Target, the N-terminal domain-containing prolyl 3,4-dihydroxylase TPA1/OFD1 protein from Triatominae: MSKSNGAVFNESYRDLKLIDEVKKKYKSLIPCKFENYELITTPFRLLKLSEVIKDNAFLKILQKDLLNLDYVRKDNDLYNLQQSADLNSCTVDSITQFVHLLRSKIEPLLANIIGVTFNGTLSITASLYKSGEYLLCHDDRCDDRCVAFVYYVTESIAEAGGHFRMFDHD

Starting nanobody: QVQLVESGGGLVQAGGSLRLSCAASGSVFSLNIMGWYRQAPGKERELVAAILIRAPFTYYADSVKGRFTISRDNAKNTVYLQMNSLKPEDTAVYYCAALGFDLRSYYWGQGTQVTVSS

A model of the two together, with the target as the first chain:
Amino acid sequence: MSKSNGAVFNESYRDLKLIDEVKKKYKSLIPCKFENYELITTPFRLLKLSEVIKDNAFLKILQKDLLNLDYVRKDNDLYNLQQSADLNSCTVDSITQFVHLLRSKIEPLLANIIGVTFNGTLSITASLYKSGEYLLCHDDRCDDRCVAFVYYVTESIAEAGGHFRMFDHD
Amino acid sequence: QVQLVESGGGLVQAGGSLRLSCAASGSVFSLNIMGWYRQAPGKERELVAAILIRAPFTYYADSVKGRFTISRDNAKNTVYLQMNSLKPEDTAVYYCAALGFDLRSYYWGQGTQVTVSS
Repeated sequence: MSKSNGAVFNESYRDLKLIDEVKKKYKSLIPCKFENYELITTPFRLLKLSEVIKDNAFLKILQKDLLNLDYVRKDNDLYNLQQSADLNSCTVDSITQFVHLLRSKIEPLLANIIGVTFNGTLSITASLYKSGEYLLCHDDRCDDRCVAFVYYVTESIAEAGGHFRMFDHD
Repeated sequence: QVQLVESGGGLVQAGGSLRLSCAASGSVFSLNIMGWYRQAPGKERELVAAILIRAPFTYYADSVKGRFTISRDNAKNTVYLQMNSLKPEDTAVYYCAALGFDLRSYYWGQGTQVTVSS
């Protein structure tokens, strides 16, 4: 972990004209792929954000810290899915930095694109499945819409990076 | 490729219950999201419930919240829709849908009829 500046948001997501174009496509349910954005509308509406964090050294630290969390088997979904406690109270540095990035940059970006104001009840958990681990964000409610934010981590620990995906359905 | 096969539909009295199954076969590790749509005669197809395959998130349409439960059995690659307190307006053909992890491969089942008599 020789060179990490923490959870630094990819500057490409500050392009206001691109954000406006994605917003128009999202509202019109028209699929698109612009730079790091991909909107899928069939059969489910998903917005994929690629390379939200470009610092691979940070991503490796985050992945290692996620693997070291305490997990509990989820009895209510009949799968051997393991889930952490709510990460909002986590004190692990890399995780705290990621949660801050999610709240200060990613959530406002998504709220702008989908045209809503989130009520701020974000719950964040990590999930571990037999083929890899995931950082799972709780859906946030606004105007009777259901939104889930999921950050996918690959099965390989040596491979840094992942994709942020938002599931939304009116 | 993935094939989706629904089962469990039928005729039931109002207030009754049914459990639908959607069995996935083929390249099932490629699946990201599965869910249930329904289409009543003369109406457009509507999303009823969805489940993320590798995360414990579920979605329900407002019309079914508290009555329907979606679940998954990973060992069988099967998604279930438990439908309780059924109403005549739940009468429809129910379709299983799936979206691959690549966000480009998607699949539909052939549908199963659910009829709720009063």

The site is a face of β-strands and adjoining loops. The nanobody covers target Pro43, Phe44 and Leu46, with CDR2 reaching toward Tyr129 and Cys137 and CDR3 toward Tyr152 and Arg165. All structures, and the effect of every sequence change, come from computer prediction rather than measurement. Numbering is sequential along each chain, not an antibody scheme. Mutated residues are always the binder's, and the partners they touch are the target's.

The first candidate is Ala98→Met + Leu99→Gln, in CDR3. Ala98 grazes Pro43 and Phe44, while Leu99 packs against both and Leu46. The pair is predicted to destabilize the complex. The nanobody docks differently, with Met98 finding no steady partner and Gln99 only brushing Ile40, so neither mutation can be judged alone.

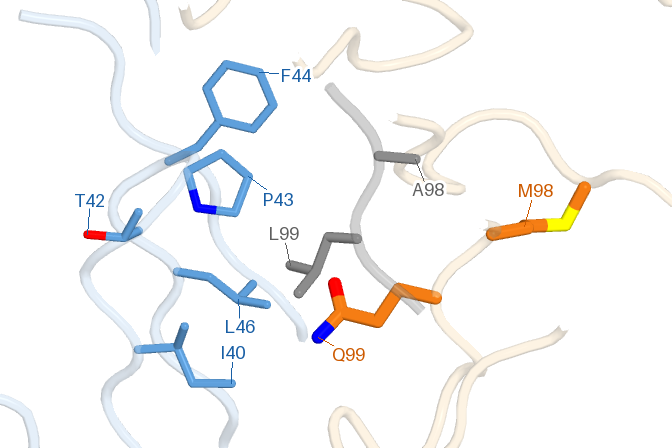
Leu99→Gln and Ala98→Met near target Pro43, Phe44 and Leu46, with old side chains gray, new ones orange and target residues blue. Each close-up shows one of several predicted models, with close polar atoms joined by dashes; the text goes by what most predictions agree on, which may be fewer bonds.

Phe29→Ser + Arg54→Phe + Ala55→Ser spans CDR1 and CDR2. Of the old residues only Arg54 has a steady partner, Tyr129. This candidate underperforms in silico. Phe54 lies against Leu81 and Tyr129, Ser29 skims Tyr79 and Lys130, and binder Tyr106 loses Thr42. These modest shifts offer no clear explanation.

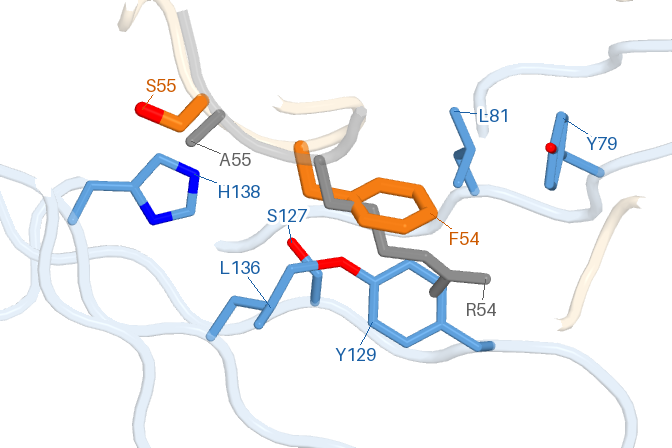
Arg54→Phe and Ala55→Ser near target Leu81 and Tyr129, with the old binder laid onto the new pose.

Leu52→Tyr + Phe57→Tyr alters CDR2, where Leu52 just reaches Val150 and Phe57 rests on Cys137, His138 and Ala148. The result is expected to be a much weaker binder, and no reliable pose emerges. Extra bulk at 52 or a hydroxyl at 57 may fit poorly against this largely apolar surface.

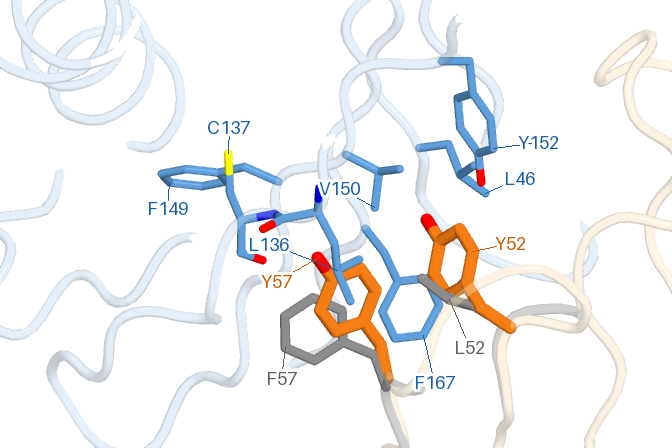
Phe57→Tyr and Leu52→Tyr near target Cys137, Val150 and Phe167, with the variant laid onto the earlier design's pose.

In Asn32→Ala + Arg54→His + Ala55→Gly, Asn32 starts with a hydrogen bond to Tyr152, Arg54 leans on Tyr129, and Ala55 has no regular contact. The candidate underperforms badly in silico. Its placement is too uncertain to read contacts from, leaving the cause open.

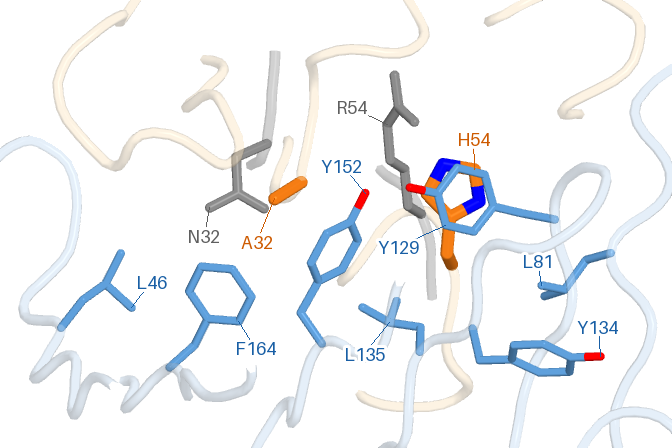
Arg54→His and Asn32→Ala near target Tyr129 and Tyr152.

Ala55→Gly + Phe101→Leu pairs that unengaged alanine with a CDR3 ring that packs on Tyr152, while its backbone hydrogen-bonds to Arg165. The mutations are predicted to destabilize the complex greatly. Gly55 gains a backbone hydrogen bond to Tyr129, but Leu101 scarcely reaches Arg165. Losing both the aromatic packing and the backbone anchor is the likelier cause.

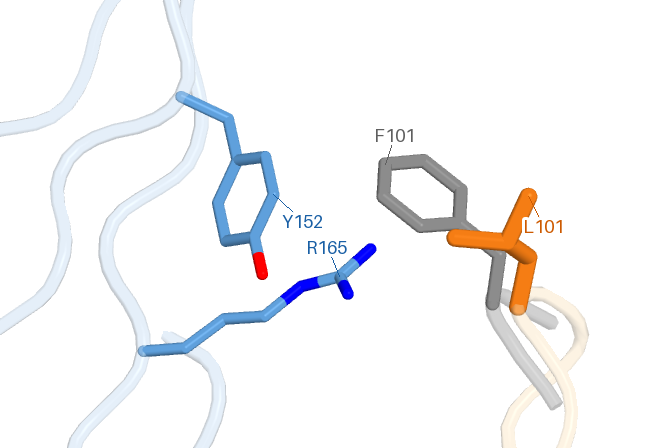
Phe101→Leu beside target Tyr152 and Arg165.

Ala50→Pro + Ala97→Ile replaces small residues sitting on Phe44 and Pro43, respectively. A weaker binder is expected. Pro50 keeps Phe44, Ile97 touches both, and binder Leu52 and Leu99 gain contacts. However, binder Leu47, Tyr59 and Trp108 lose His169, Phe167 and Pro43, respectively, suggesting that added bulk here unseats the surrounding residues.

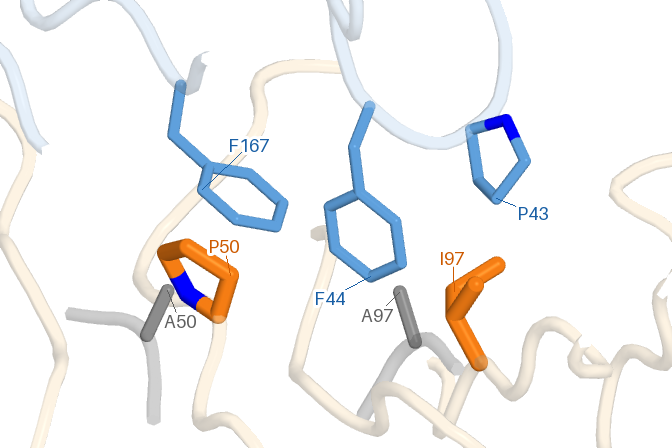
Ala97→Ile and Ala50→Pro near target Pro43, Phe44 and Phe167.

Next comes Asn32→Phe + Leu99→Gln, changing the hydrogen-bond partner of Tyr152 and the leucine over Pro43, Phe44 and Leu46. It outperforms the starting nanobody in silico and becomes the working design. Phe32 packs against Leu46, Val150 and Arg165. Gln99 keeps the leucine's contacts and adds a hydrogen bond to the Phe44 backbone. Since Gln99 was also in the first candidate, the ring's cover of apolar surface is an attractive explanation, though neither mutation is isolated.

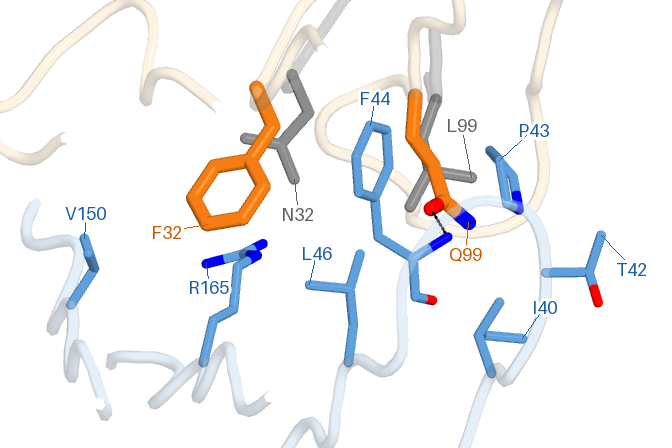
Leu99→Gln and Asn32→Phe among target Phe44, Leu46, Val150 and Arg165.

On this background, Leu52→Thr + Tyr106→Phe changes a leucine lightly touching Ala148 and Val150 and a CDR3 tyrosine on Pro43. The predicted destabilization is large. Phe106 retains Pro43, but Thr52 loses touch with the target, and binder Phe57 comes off Cys146 and Phe167. Leu52 may matter chiefly as a support for that ring.

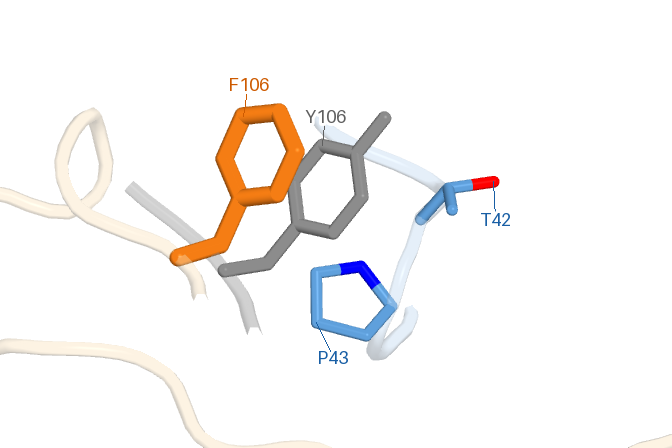
Tyr106→Phe beside target Thr42 and Pro43.

The next candidate is Met34→Val + Arg54→Phe + Ala55→Ser. Met34 brushes Phe44, Arg54 now lies along Tyr79, Tyr129 and Leu135, and Ala55 meets Cys137. It is expected to be a stronger binder, and all three mutations are carried forward. Phe54 packs on Tyr129 and Leu135 and makes a backbone hydrogen bond to Ser127, while Val34 and Ser55 keep their predecessors' contacts. Binder Ile33 gains Leu46, and binder Phe101 gains Tyr129. A ring plausibly suits this hydrophobic patch, but the same CDR2 pair underperformed earlier, so Val34, Phe29 or the changed background may matter.

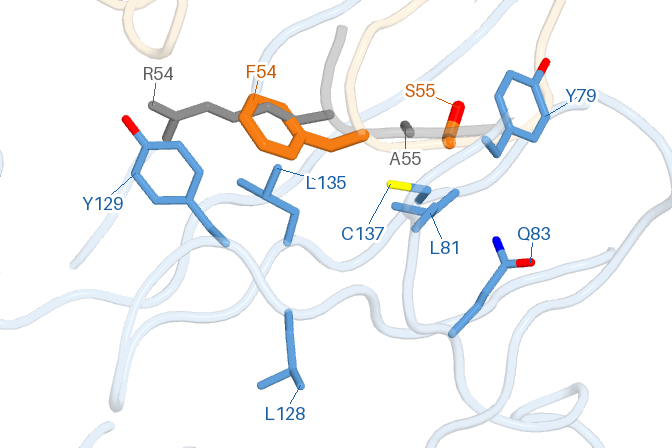
Arg54→Phe and Ala55→Ser near target Tyr129, Leu135 and Cys137.

Pro56→Asp + Ala98→Met mutates two marginal contacts, the proline near Tyr79 and Gln83 and the alanine near Pro43 and Phe44. The candidate underperforms the working design in silico. Asp56 only approaches Lys74 and Gln83, and Met98 adds nothing. Binder Phe54 and Phe101 both lose Leu135, and binder Ile33 loses Leu46, so looser packing may be responsible.

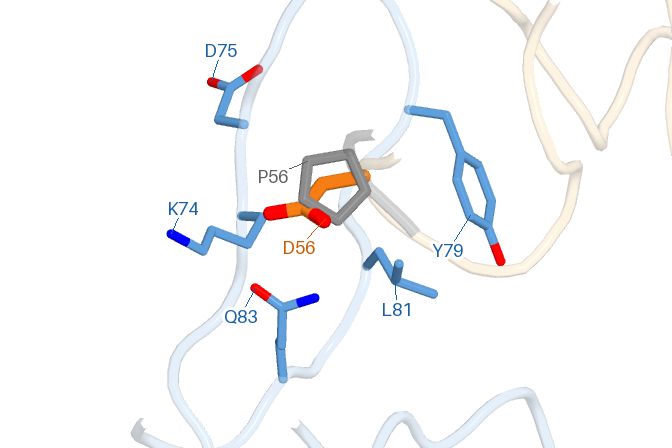
Pro56→Asp near target Lys74, Tyr79 and Gln83.

With Ala50→Gly + Leu52→Ala, the old residues make only light contacts, Ala50 with Phe44 and Phe167, and Leu52 with Ala148, Val150 and Phe167. Binding is expected to be far weaker. Both new residues lose the target and the pose shifts. Despite some new contacts, binder Phe32, Ser55 and Phe57 lose Arg165, Cys137 and Val147, respectively. Even lightly touching side chains seem to fill space that sets the docking geometry.

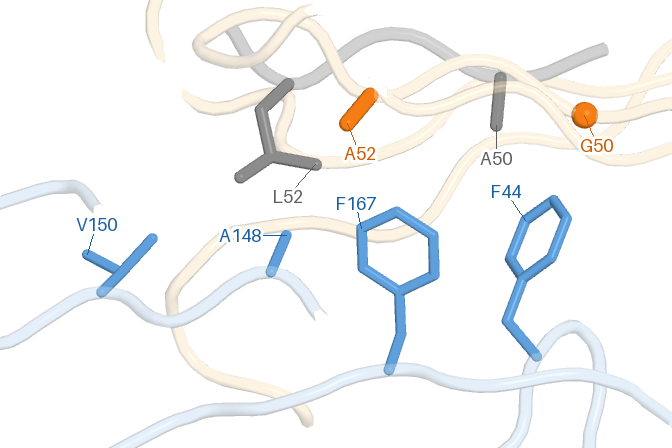
Leu52→Ala and Ala50→Gly near target Phe44, Ala148, Val150 and Phe167.

Phe29→Ser + Pro56→Asp replaces a ring that skims Tyr129 and the proline beside Tyr79 and Gln83. In silico it performs about level with the working design, which stays. Ser29 still skims Tyr129, and Asp56 forms a salt bridge with Lys74. Either both mutations matter little, or the bridge offsets a cost of removing the ring.

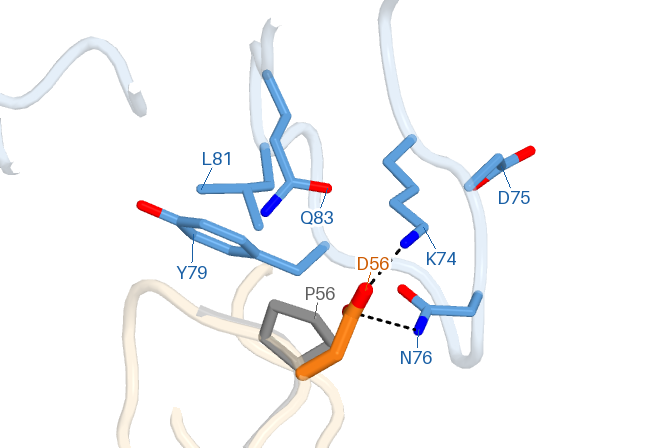
Pro56→Asp among target Lys74, Tyr79 and Gln83.

Ile33→Asn + Phe101→Asn changes two well-connected residues. Ile33 sits on Phe44, Leu46 and Phe167, and Phe101 on Tyr129, Leu135, Tyr152 and Arg165. The pair is predicted to destabilize the complex severely. No dependable pose is found, probably because small polar amides cannot replace so much hydrophobic packing.

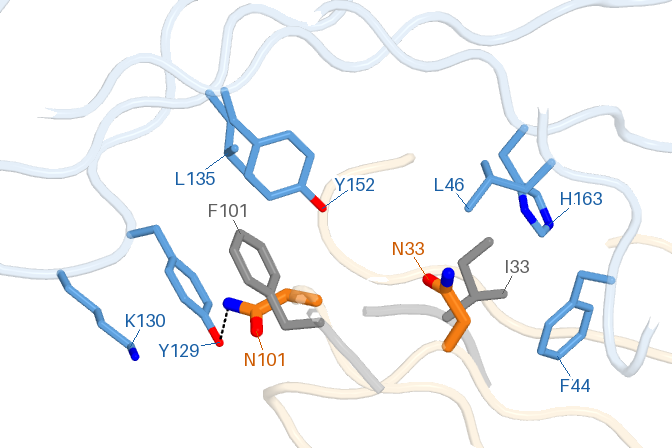
Phe101→Asn and Ile33→Asn near target Phe44, Leu46, Tyr129 and Tyr152.

Val34→Met + Pro56→Asp + Ala98→Met involves only glancing contacts: Val34 with Phe44, Pro56 with Tyr79 and Gln83, and Ala98 with Pro43 and Phe44. This is expected to be a weaker binder. Asp56 pairs with Lys74, but neither methionine adds contact. Binder Phe32 gains Leu46 as Ile33 loses it, and binder Phe101 loses Tyr129. Met98 has underperformed in every combination, hinting that its bulk is unwelcome.

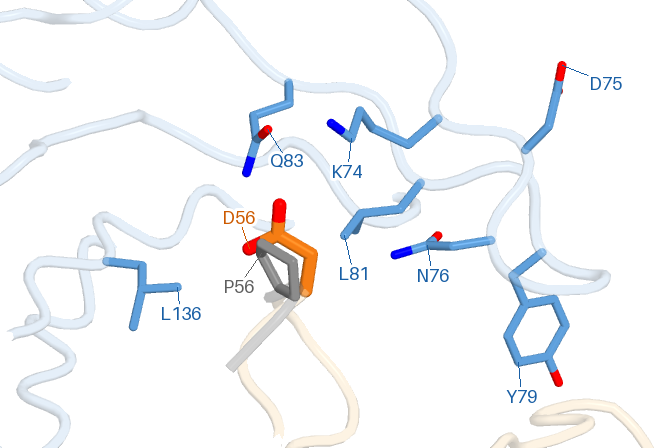
Pro56→Asp near target Lys74, Asn76 and Gln83.

In Val28→Ile + Pro56→Asp, the CDR1 valine has no steady partner and the proline again grazes Tyr79 and Gln83. The pair is predicted to stabilize the complex and joins the working design. Ile28 also stays off the target, while Asp56 bridges to Lys74, although binder Ile33 and Gln99 lose packing on Leu46 and Phe44, respectively. The charge pair is the visible gain, but it appeared without net benefit before, and an indirect contribution from Ile28 remains possible.

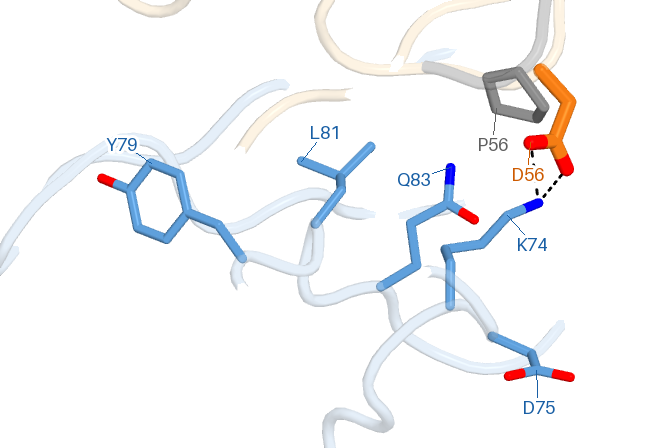
Pro56→Asp with target Lys74, Tyr79 and Leu81.

Ala98→Ser + Phe101→Trp + Tyr106→Ala lies wholly in CDR3. Ala98 brushes Pro43 and Phe44, Phe101 packs on Tyr129, Leu135 and Tyr152, and Tyr106 covers Pro43. It underperforms by a wide margin in silico. Trp101 keeps Tyr129, Leu135 and the backbone bond to Arg165, but trades packing on Tyr152 for Arg165. Ser98 and Ala106 keep their contacts. The larger ring may fit poorly, or alanine may cover Pro43 too thinly.

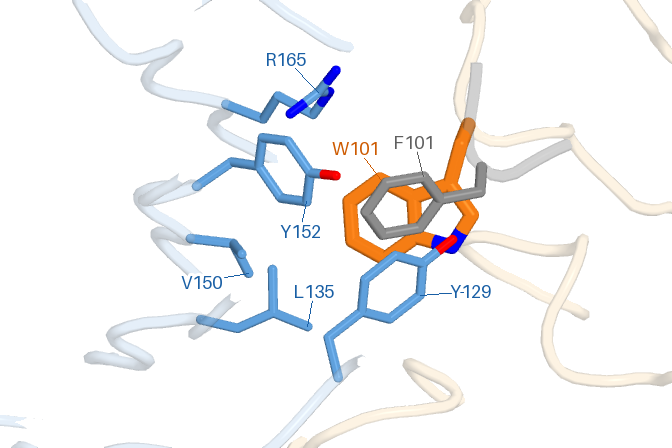
Phe101→Trp among target Tyr129, Leu135, Tyr152 and Arg165.

Leu103→Asn + Tyr106→Leu changes the CDR3 leucine lying on Ile40, Lys48 and Arg165, and the tyrosine on Pro43. A much weaker binder is expected. Asn103 hydrogen-bonds to Glu38 and Arg165, and Leu106 keeps Pro43. But binder Arg104 loses its salt bridge with Glu38, and binder Phe101 and Phe29 lose Tyr152 and Tyr79, respectively. The new hydrogen bonds apparently do not repay those losses.

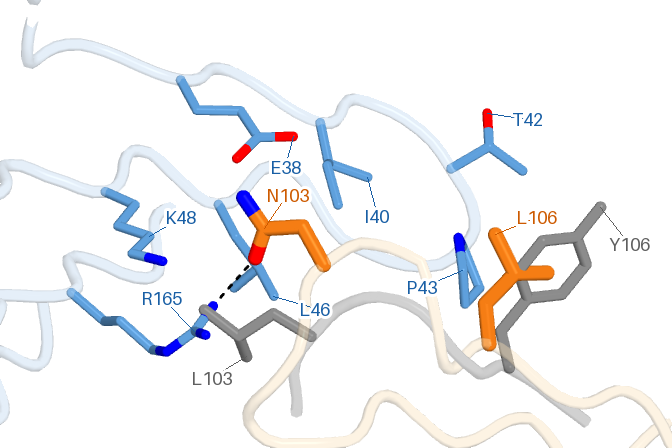
Leu103→Asn and Tyr106→Leu near target Glu38, Ile40, Pro43 and Arg165.

Phe54→Arg + Phe101→Arg replaces two rings that share Tyr129 and Leu135, with Phe54 also on Leu81 and Phe101 on Tyr152. The complex is predicted to be strongly destabilized. Both arginines form salt bridges with Glu133, and Arg101 also with Glu155, but packing on Leu81 and Tyr152 and the backbone bond to Ser127 disappear. Charge pairs seem a poor exchange for aromatic cover here.

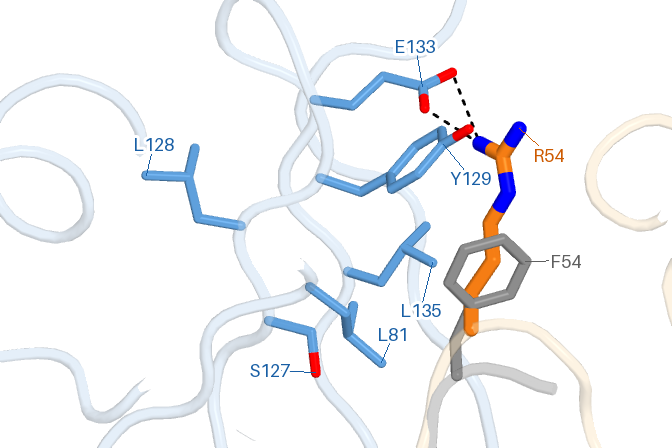
Phe54→Arg near target Leu81, Tyr129, Glu133 and Leu135.

The best design overall carries Val28→Ile + Asn32→Phe + Met34→Val + Arg54→Phe + Ala55→Ser + Pro56→Asp + Leu99→Gln. It far outperforms the starting nanobody in silico, with a confidently predicted interface.

Final sequence: QVQLVESGGGLVQAGGSLRLSCAASGSIFSLFIVGWYRQAPGKERELVAAILIFSDFTYYADSVKGRFTISRDNAKNTVYLQMNSLKPEDTAVYYCAAQGFDLRSYYWGQGTQVTVSS

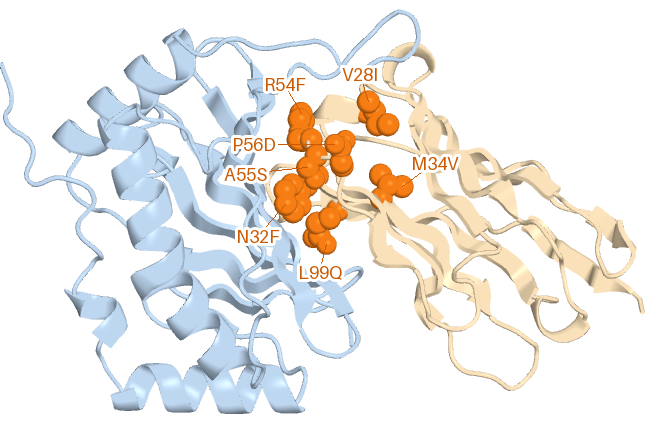
The whole final complex, with the target pale blue, the binder pale orange and side chains that differ from the start as orange spheres.

The predictions favor hydrophobic, largely aromatic cover of this target, though mutations always came in groups and individual roles are inferred. Binder Phe54 and Phe101 share target Tyr129 and Leu135, with Phe101 also on Tyr152, and their backbones bond to Ser127 and Arg165, respectively. Binder Phe32 covers Leu46 and Val150, Ile33 covers Phe44 and Phe167, and Phe57, apparently supported by Leu52, covers the strand around Ala148. Binder Tyr106 on Pro43 and Leu103 on Ile40 complete the packing. Charge appears useful at the edges, with binder Asp56 facing Lys74 and Arg104 facing Glu38.

The predictions argue for keeping alanine at binder positions 50, 97 and 98, and against resizing Leu52 or replacing Phe101 or Tyr106. Above all, they disfavor giving up hydrophobic packing at 33, 101 or 103 for polar side chains, even when new hydrogen bonds or salt bridges form.